Scientist: This site on a MarR family transcriptional regulator from Bacillota mixes aromatic and aliphatic side chains with charges of both signs. How does a helical minibinder cover the greasy parts while satisfying the polar ones?

The target is: MQYYGHKISKTARVFSKKLNNVLSPMGLYSSQWGILMCLHYRSTLTQVQISNYLDVEAPTITRTLTRLEEMGWVIRAEGEDKRERYVSLSPQAQAKFPEWLDAAIQLEKAALRDIPEEDLATFNRILQKMNDNLNNLQLAESESEQDSAIS

The 93-residue starting binder is: GPTLEEQIAVAERAMARMSPAYRARYSAVLDEHVAHYRSGYFDTPEGRRERLRLAAELMRIEFQGAAAQARSPEEEDEAFDRADATFIMMFGR

This is the structural model for those sequences.
């Protein structure tokens, strides 16, 4: 039985494991990399925005941001709304980001080796369609969405 | 990898999609890249690190410029995909 949800989850775990291997010499883990990318490209975000963009639960984002702040890679600040905490990369993280990006890109290139560009384009369209189908899914029981923590 | 002329052509196509403000920022970084490429600075250890810095900055500017105009999350994802493709075309070999 071809279970595409399972195939996606397995590949994501393999990707995360390999990313940890290339980032750990630089003191980073794959869970941290996603946040650092968000902040590099989108500058300043709230924790809620980071959680939504990465589709990761808020407690996990909070724990990861706390670690990144302890390491000196992110800065937290209060916004005009005291309930909103804004996050940005520290100057030190901005200076290191090109090295982190290069390592991540070399892994990406290795993962995509010998895959034709037209196949990657098709793959991207398939992923988009699957995401659209899932996001537009209207379940009678919204509680089932809380049980889908597989990634 | 791509010749300098190929890199410039890809960069010019990216700039054509940018607002004047983002295009000016991108162009300034691109000029620095071209100058270093032509001088041979990128062949030094310090220059190779600087090449990475400039490449990351070019990708960042392209994405931010497109994302500022995006009207939906889908348009932001497309902007990221284009910036990633530009980066790979310029620096990916």
């Amino acid at each position: 039985m071809q279970y595409y949800g399972h195939k996606i989850s397995k590949t994501a775990r393999v990707f995360s494991k390999k990313l940890n291997n290339v980032l750990s010499p630089m003191g980073l883990y794959s869970s941290q990399w996603g946040i650092l990318m968000c902040l590099h490209y989108r500058s300043t975000l709230t924790q809620v925005q980071i959680s939504n963009y990465l589709d990761v639960e808020a407690p996990t984002i909070t724990r990861t941001l706390t670690r990144l702040e302890e390491m000196g890679w992110v800065i937290r600040a209060e916004g005009e709304d005291k309930r909103e905490r804004y996050v940005s990369l520290s100057p030190q993280a901005q200076a290191k980001f090109p090295e982190w990006l290069d390592a991540a890109i070399q892994l990406e290139k290795a993962a995509l080796r010998d895959i034709p560009e037209e196949d990657l384009a098709t793959f991207n369209r398939i992923l988009q369609k699957m995401n659209d189908n899932l996001n537009n899914l209207q379940l009678a029981e919204s509680e089932s969405e809380q049980d889908s923590a597989i990634s | 990898g791509p010749t300098l002329e190929e890199q410039i052509a890809v960069a010019e196509r990216a700039m054509a999609r940018m607002s004047p403000a983002y295009r000016a920022r991108y162009s300034a970084v691109l000029d620095e890249h071209v100058a270093h490429y032509r001088s041979g600075y990128f062949d030094t250890p310090e220059g190779r690190r600087e090449r990475l810095r400039l490449a990351a900055e070019l990708m960042r500017i392209e994405f931010q410029g497109a994302a500022a105009q995006a009207r939906s999350p889908e348009e932001e994802d497309e902007a990221f995909d284009r910036a990633d493709a530009t980066f790979i075309m310029m620096f990916g070999r």

Colleague: We can compare each variant with the template, meaning the best design so far. None of these binders has been made or assayed, so structures and binding effects alike are predictions.

Scientist: What does A56Q+Q64M do in the binder's third helix?

Colleague: It is predicted to impair binding. In the template, A56 grazes the target's H40, P98 and L101, while Q64 hydrogen-bonds to target S43. Methionine cannot replace that bond, but the variant has no reliable placement, and either substitution could be responsible.

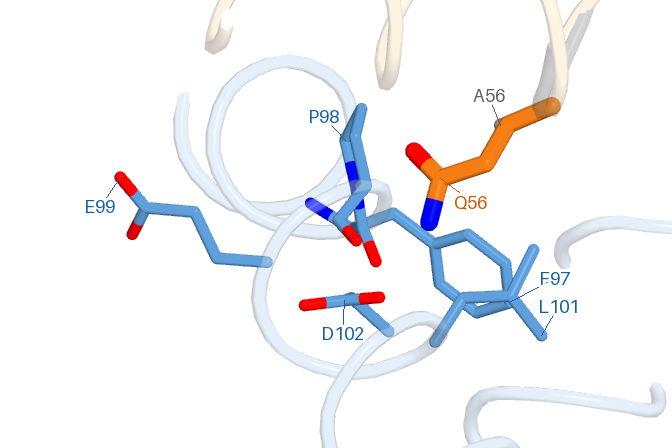
A56Q is overlaid on the template's pose, with the old side chain gray, the new one orange and target residues, including P98 and L101, blue. Each close-up shows one of several predicted models, with close polar atoms joined by dashes; the text counts only contacts that most of the models share.

Scientist: And R93D, at the binder's tail?

Colleague: Predicted binding is essentially unchanged, so the template stays. Arginine and aspartate both merely brush target K109, which may be why reversing the charge matters so little.

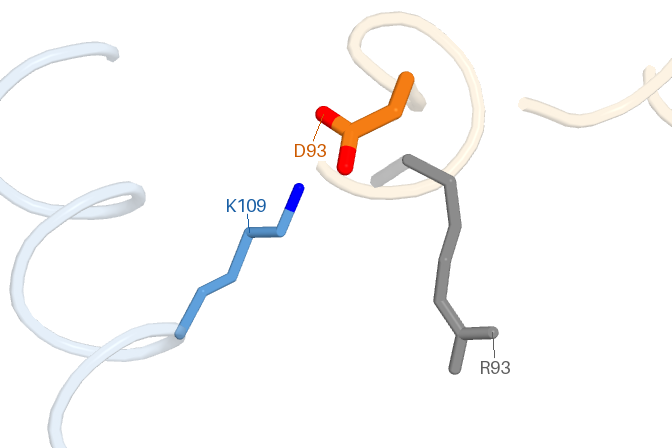
R93D is shown beside target K109.

Scientist: How does Q64I fare?

Colleague: The modelled interaction gets weaker. Isoleucine lacks the amide that bonds to target S43. Its own contacts are uncertain, but the result suggests that this position needs a polar group.

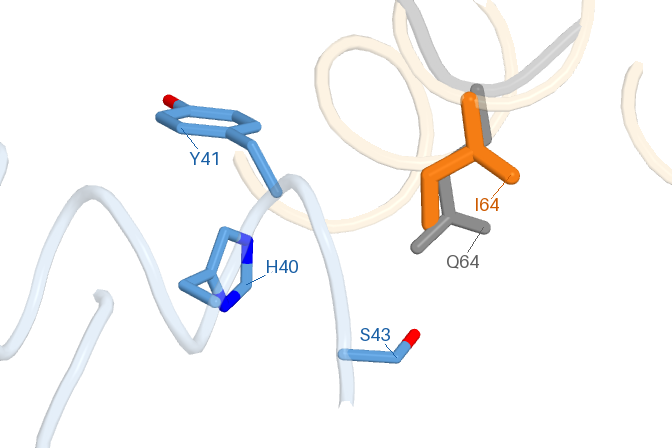
Q64I is overlaid on the template's pose near target H40, Y41 and S43.

Scientist: What about A56I?

Colleague: It makes no appreciable difference to predicted binding. Isoleucine rests against target H40, F97, P98 and L101, and the binder's L52 and F91 gain contacts with target P98 and I105, respectively. There is evidently room, yet the extra packing brings no advantage, and alanine stays.

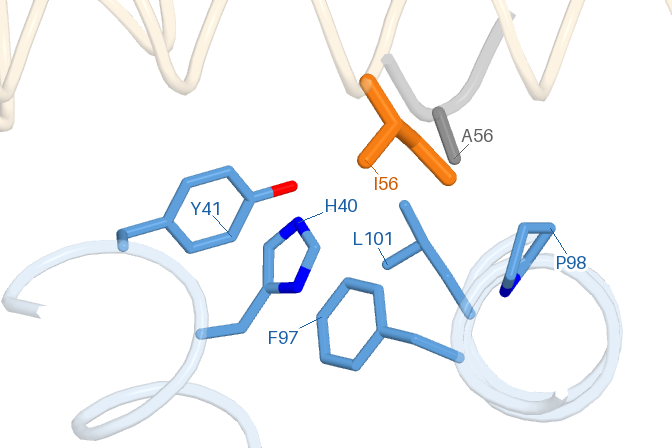
A56I is shown among target H40, Y41, F97, P98 and L101.

Scientist: What happens with R53L, a turn earlier?

Colleague: The modelled interface deteriorates. R53 lies against target P98, and although leucine might seem a suitable partner for proline, the variant has no dependable bound arrangement. The old contact doesn't explain why.

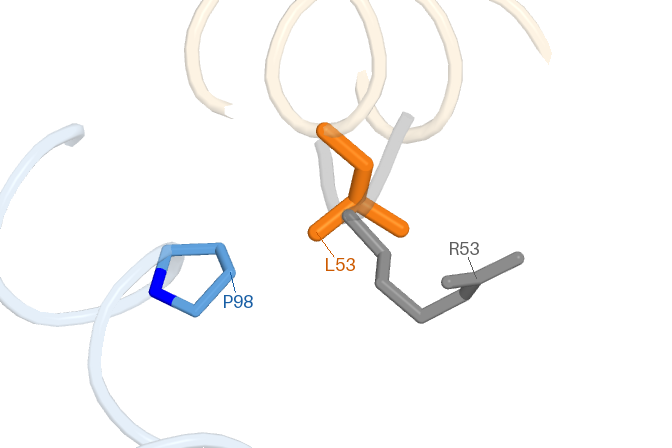
R53L is shown with target P98.

Scientist: And R60H, also in the third helix?

Colleague: This is predicted to impair binding. R60 lies along target H40 and Y41 and donates a hydrogen bond to the H40 backbone. Histidine is probably too short to do both, though its placement is unresolved.

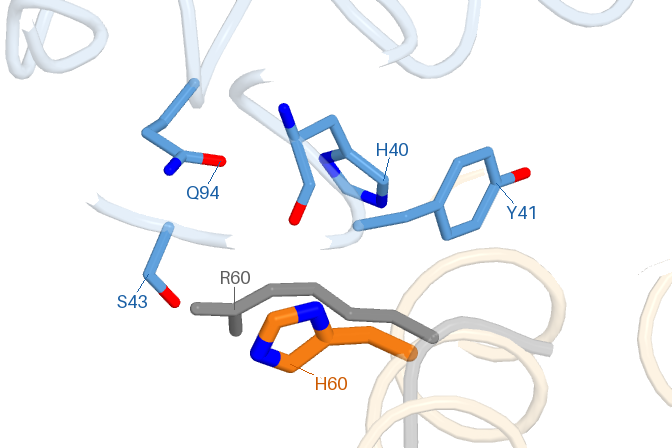
R60H is overlaid on the template's pose near target H40, Y41 and S43.

Scientist: What comes of F63L+Q64Y?

Colleague: A weaker modelled interaction. The binder's F63 normally covers target Y41 and R42, next to the bond from Q64 to target S43. Both contacts may suffer, but there is no trustworthy pose, and the pair doesn't separate their effects.

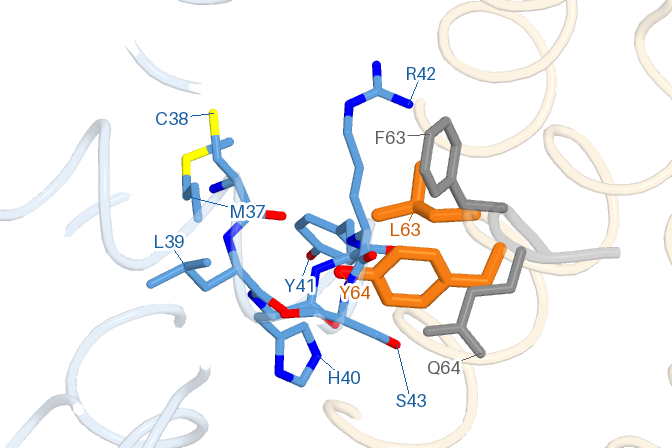
F63L+Q64Y is overlaid on the template's pose beside target residues M37 through S43.

Scientist: How about R60T?

Colleague: The modelled interface deteriorates. Threonine can donate a hydrogen bond, but it is unlikely to span the distance to the target's H40 backbone as arginine does. Where this variant sits is unclear.

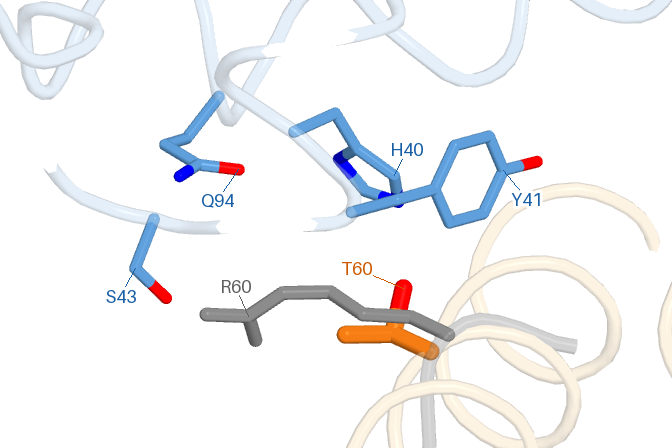
R60T is overlaid on the template's pose near target H40, Y41 and S43.

Scientist: What does M59Y+E76Q do, across the third and fourth helices?

Colleague: Together they are predicted to impair binding. M59 leans on target Y41, and E76 forms a salt bridge with target R42. Tyrosine adds bulk and glutamine removes the charge. Either might hurt, and no credible pose emerges to distinguish them.

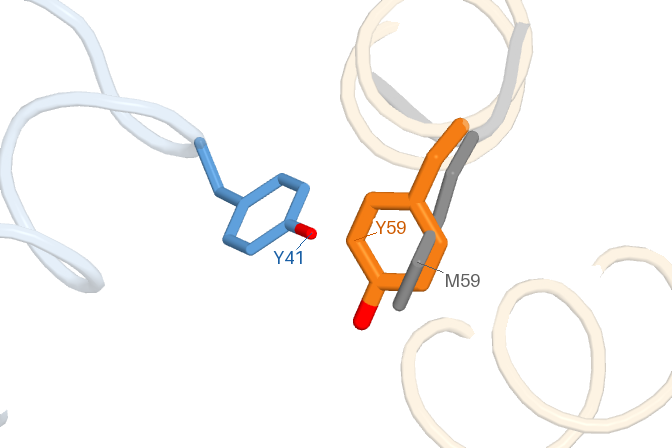
M59Y is overlaid on the template's pose beside target Y41.

Scientist: And R60F+E74D?

Colleague: The modelled interaction gets weaker, with no settled geometry. E74, in the fourth helix, has no consistent target partner, whereas phenylalanine forfeits R60's bond to the target backbone. The other substitutions at 60 make that the likelier cause, though it isn't isolated here.

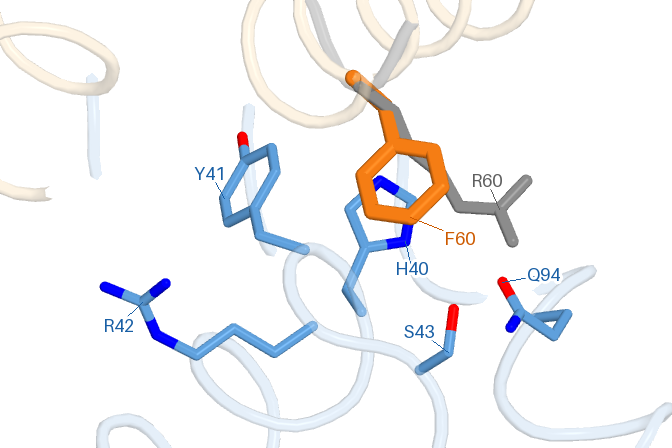
R60F is overlaid on the template's pose near target H40, Y41, R42 and S43.

Scientist: What does F63L do alone?

Colleague: It is predicted to impair binding even with Q64 intact. The new contacts can't be assigned, but leucine presumably cannot match the broad, flat face that phenylalanine offers target Y41 and R42.

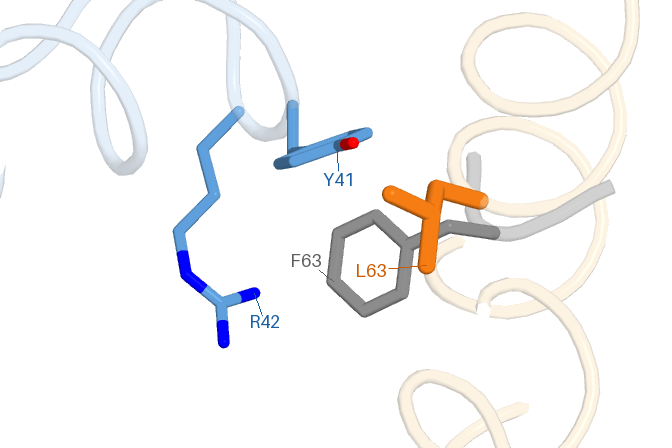
F63L is overlaid on the template's pose beside target Y41 and R42.

Scientist: How about M59G?

Colleague: The modelled interaction gets much stronger, and this becomes the template. Glycine hardly reaches target Y41, where methionine made close contact. Elsewhere, binder L52 now meets target P98, R60 hydrogen-bonds to target S43, and R93 forms a salt bridge with target D102. Glycine usually costs helix stability, but removing bulk here plausibly lets the whole binder seat better.

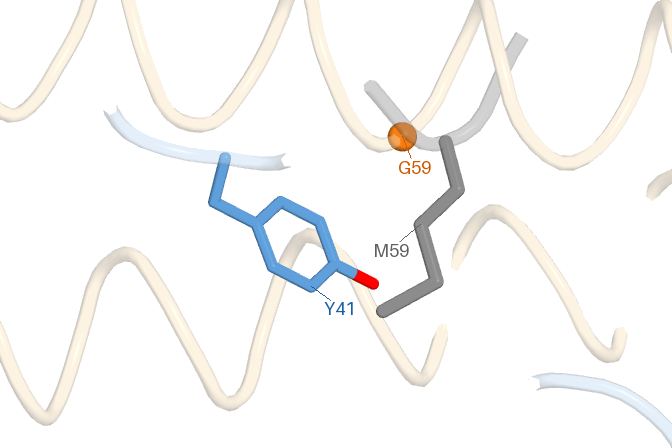
M59G is shown beside target Y41.

Scientist: What does Q69I do on that template?

Colleague: It is predicted to improve binding and is carried forward. Neither side chain, late in the third helix, keeps contact with the target. Binder E74 gains a hydrogen bond to target Q128, but the effect appears indirect and the contacts don't establish its cause.

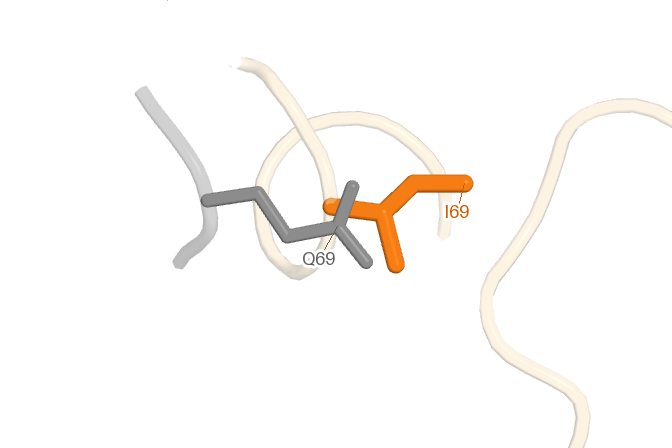
Q69I is shown with no target residue near enough to draw.

Scientist: And Y37F+R71K, in the binder's second helix and a loop?

Colleague: Predicted binding stays about level, so neither is kept. Both substitutions are conservative, and neither position steadily engages the target before or after. Binder E74 loses its hold on target Q128, suggesting that this contact contributes little.

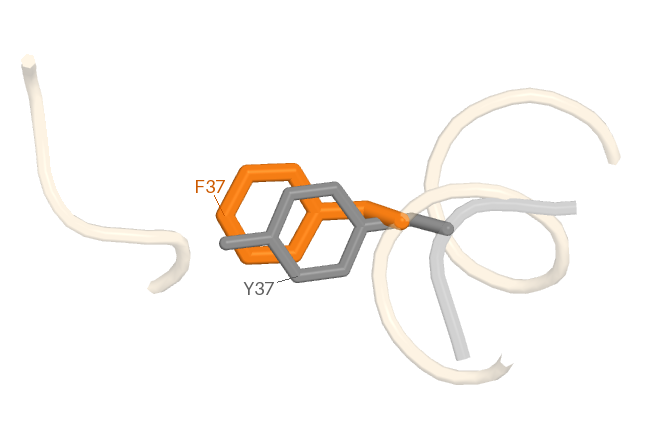
Y37F is shown with no target residue within drawing range.

Scientist: What about D84I+F91R, in the fourth helix?

Colleague: The modelled interface improves, and both join the template. Isoleucine replaces aspartate against target I105, a more natural hydrophobic match. Where F91 simply touched target D102, arginine forms a salt bridge and also lies against I105. However, R91 approaches the target's positive K109, and the binder's L52 and E74 lose their contacts with target P98 and Q128, respectively. Neither substitution can be credited alone.

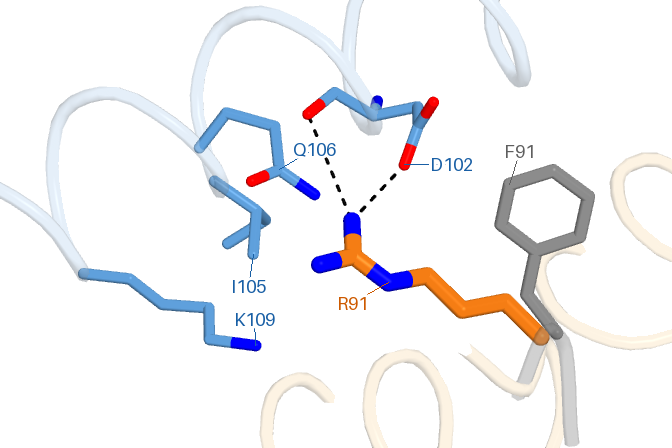
F91R is shown with target D102, I105, Q106 and K109.

Scientist: Which design ranks highest overall?

Colleague: The one carrying M59G+Q69I+D84I+F91R. Its interface is modelled with confidence, and its predicted binding is far better than the starting binder's.

Its sequence is: GPTLEEQIAVAERAMARMSPAYRARYSAVLDEHVAHYRSGYFDTPEGRRERLRLAAELGRIEFQGAAAIARSPEEEDEAFDRAIATFIMMRGR

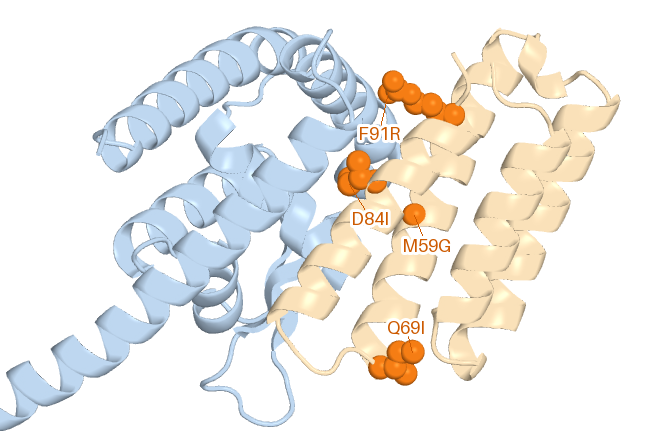
The final complex is shown with the target pale blue, the binder pale orange and the side chains that differ from the start as orange spheres.

Scientist: So what does this target want from a binder?

Colleague: Around target H40 to S43, the predictions favor a long hydrogen-bond donor at binder position 60, an aromatic ring at 63 and a polar amide at 64, with minimal bulk at 59. The best design also pairs E76 with target R42 and sets F80 against target M37 and Y41, though neither is varied alone.

Along the target helix from P98 to I105, they favor nonpolar contacts from binder L52, A56, I84, F87 and I88, with R91 and R93 complementing target D102. Isoleucine is preferred at 69, away from the interface. They argue against replacing R60 or Q64 with the alternatives seen here, putting leucine at 53 or 63, and assuming that more packing always helps.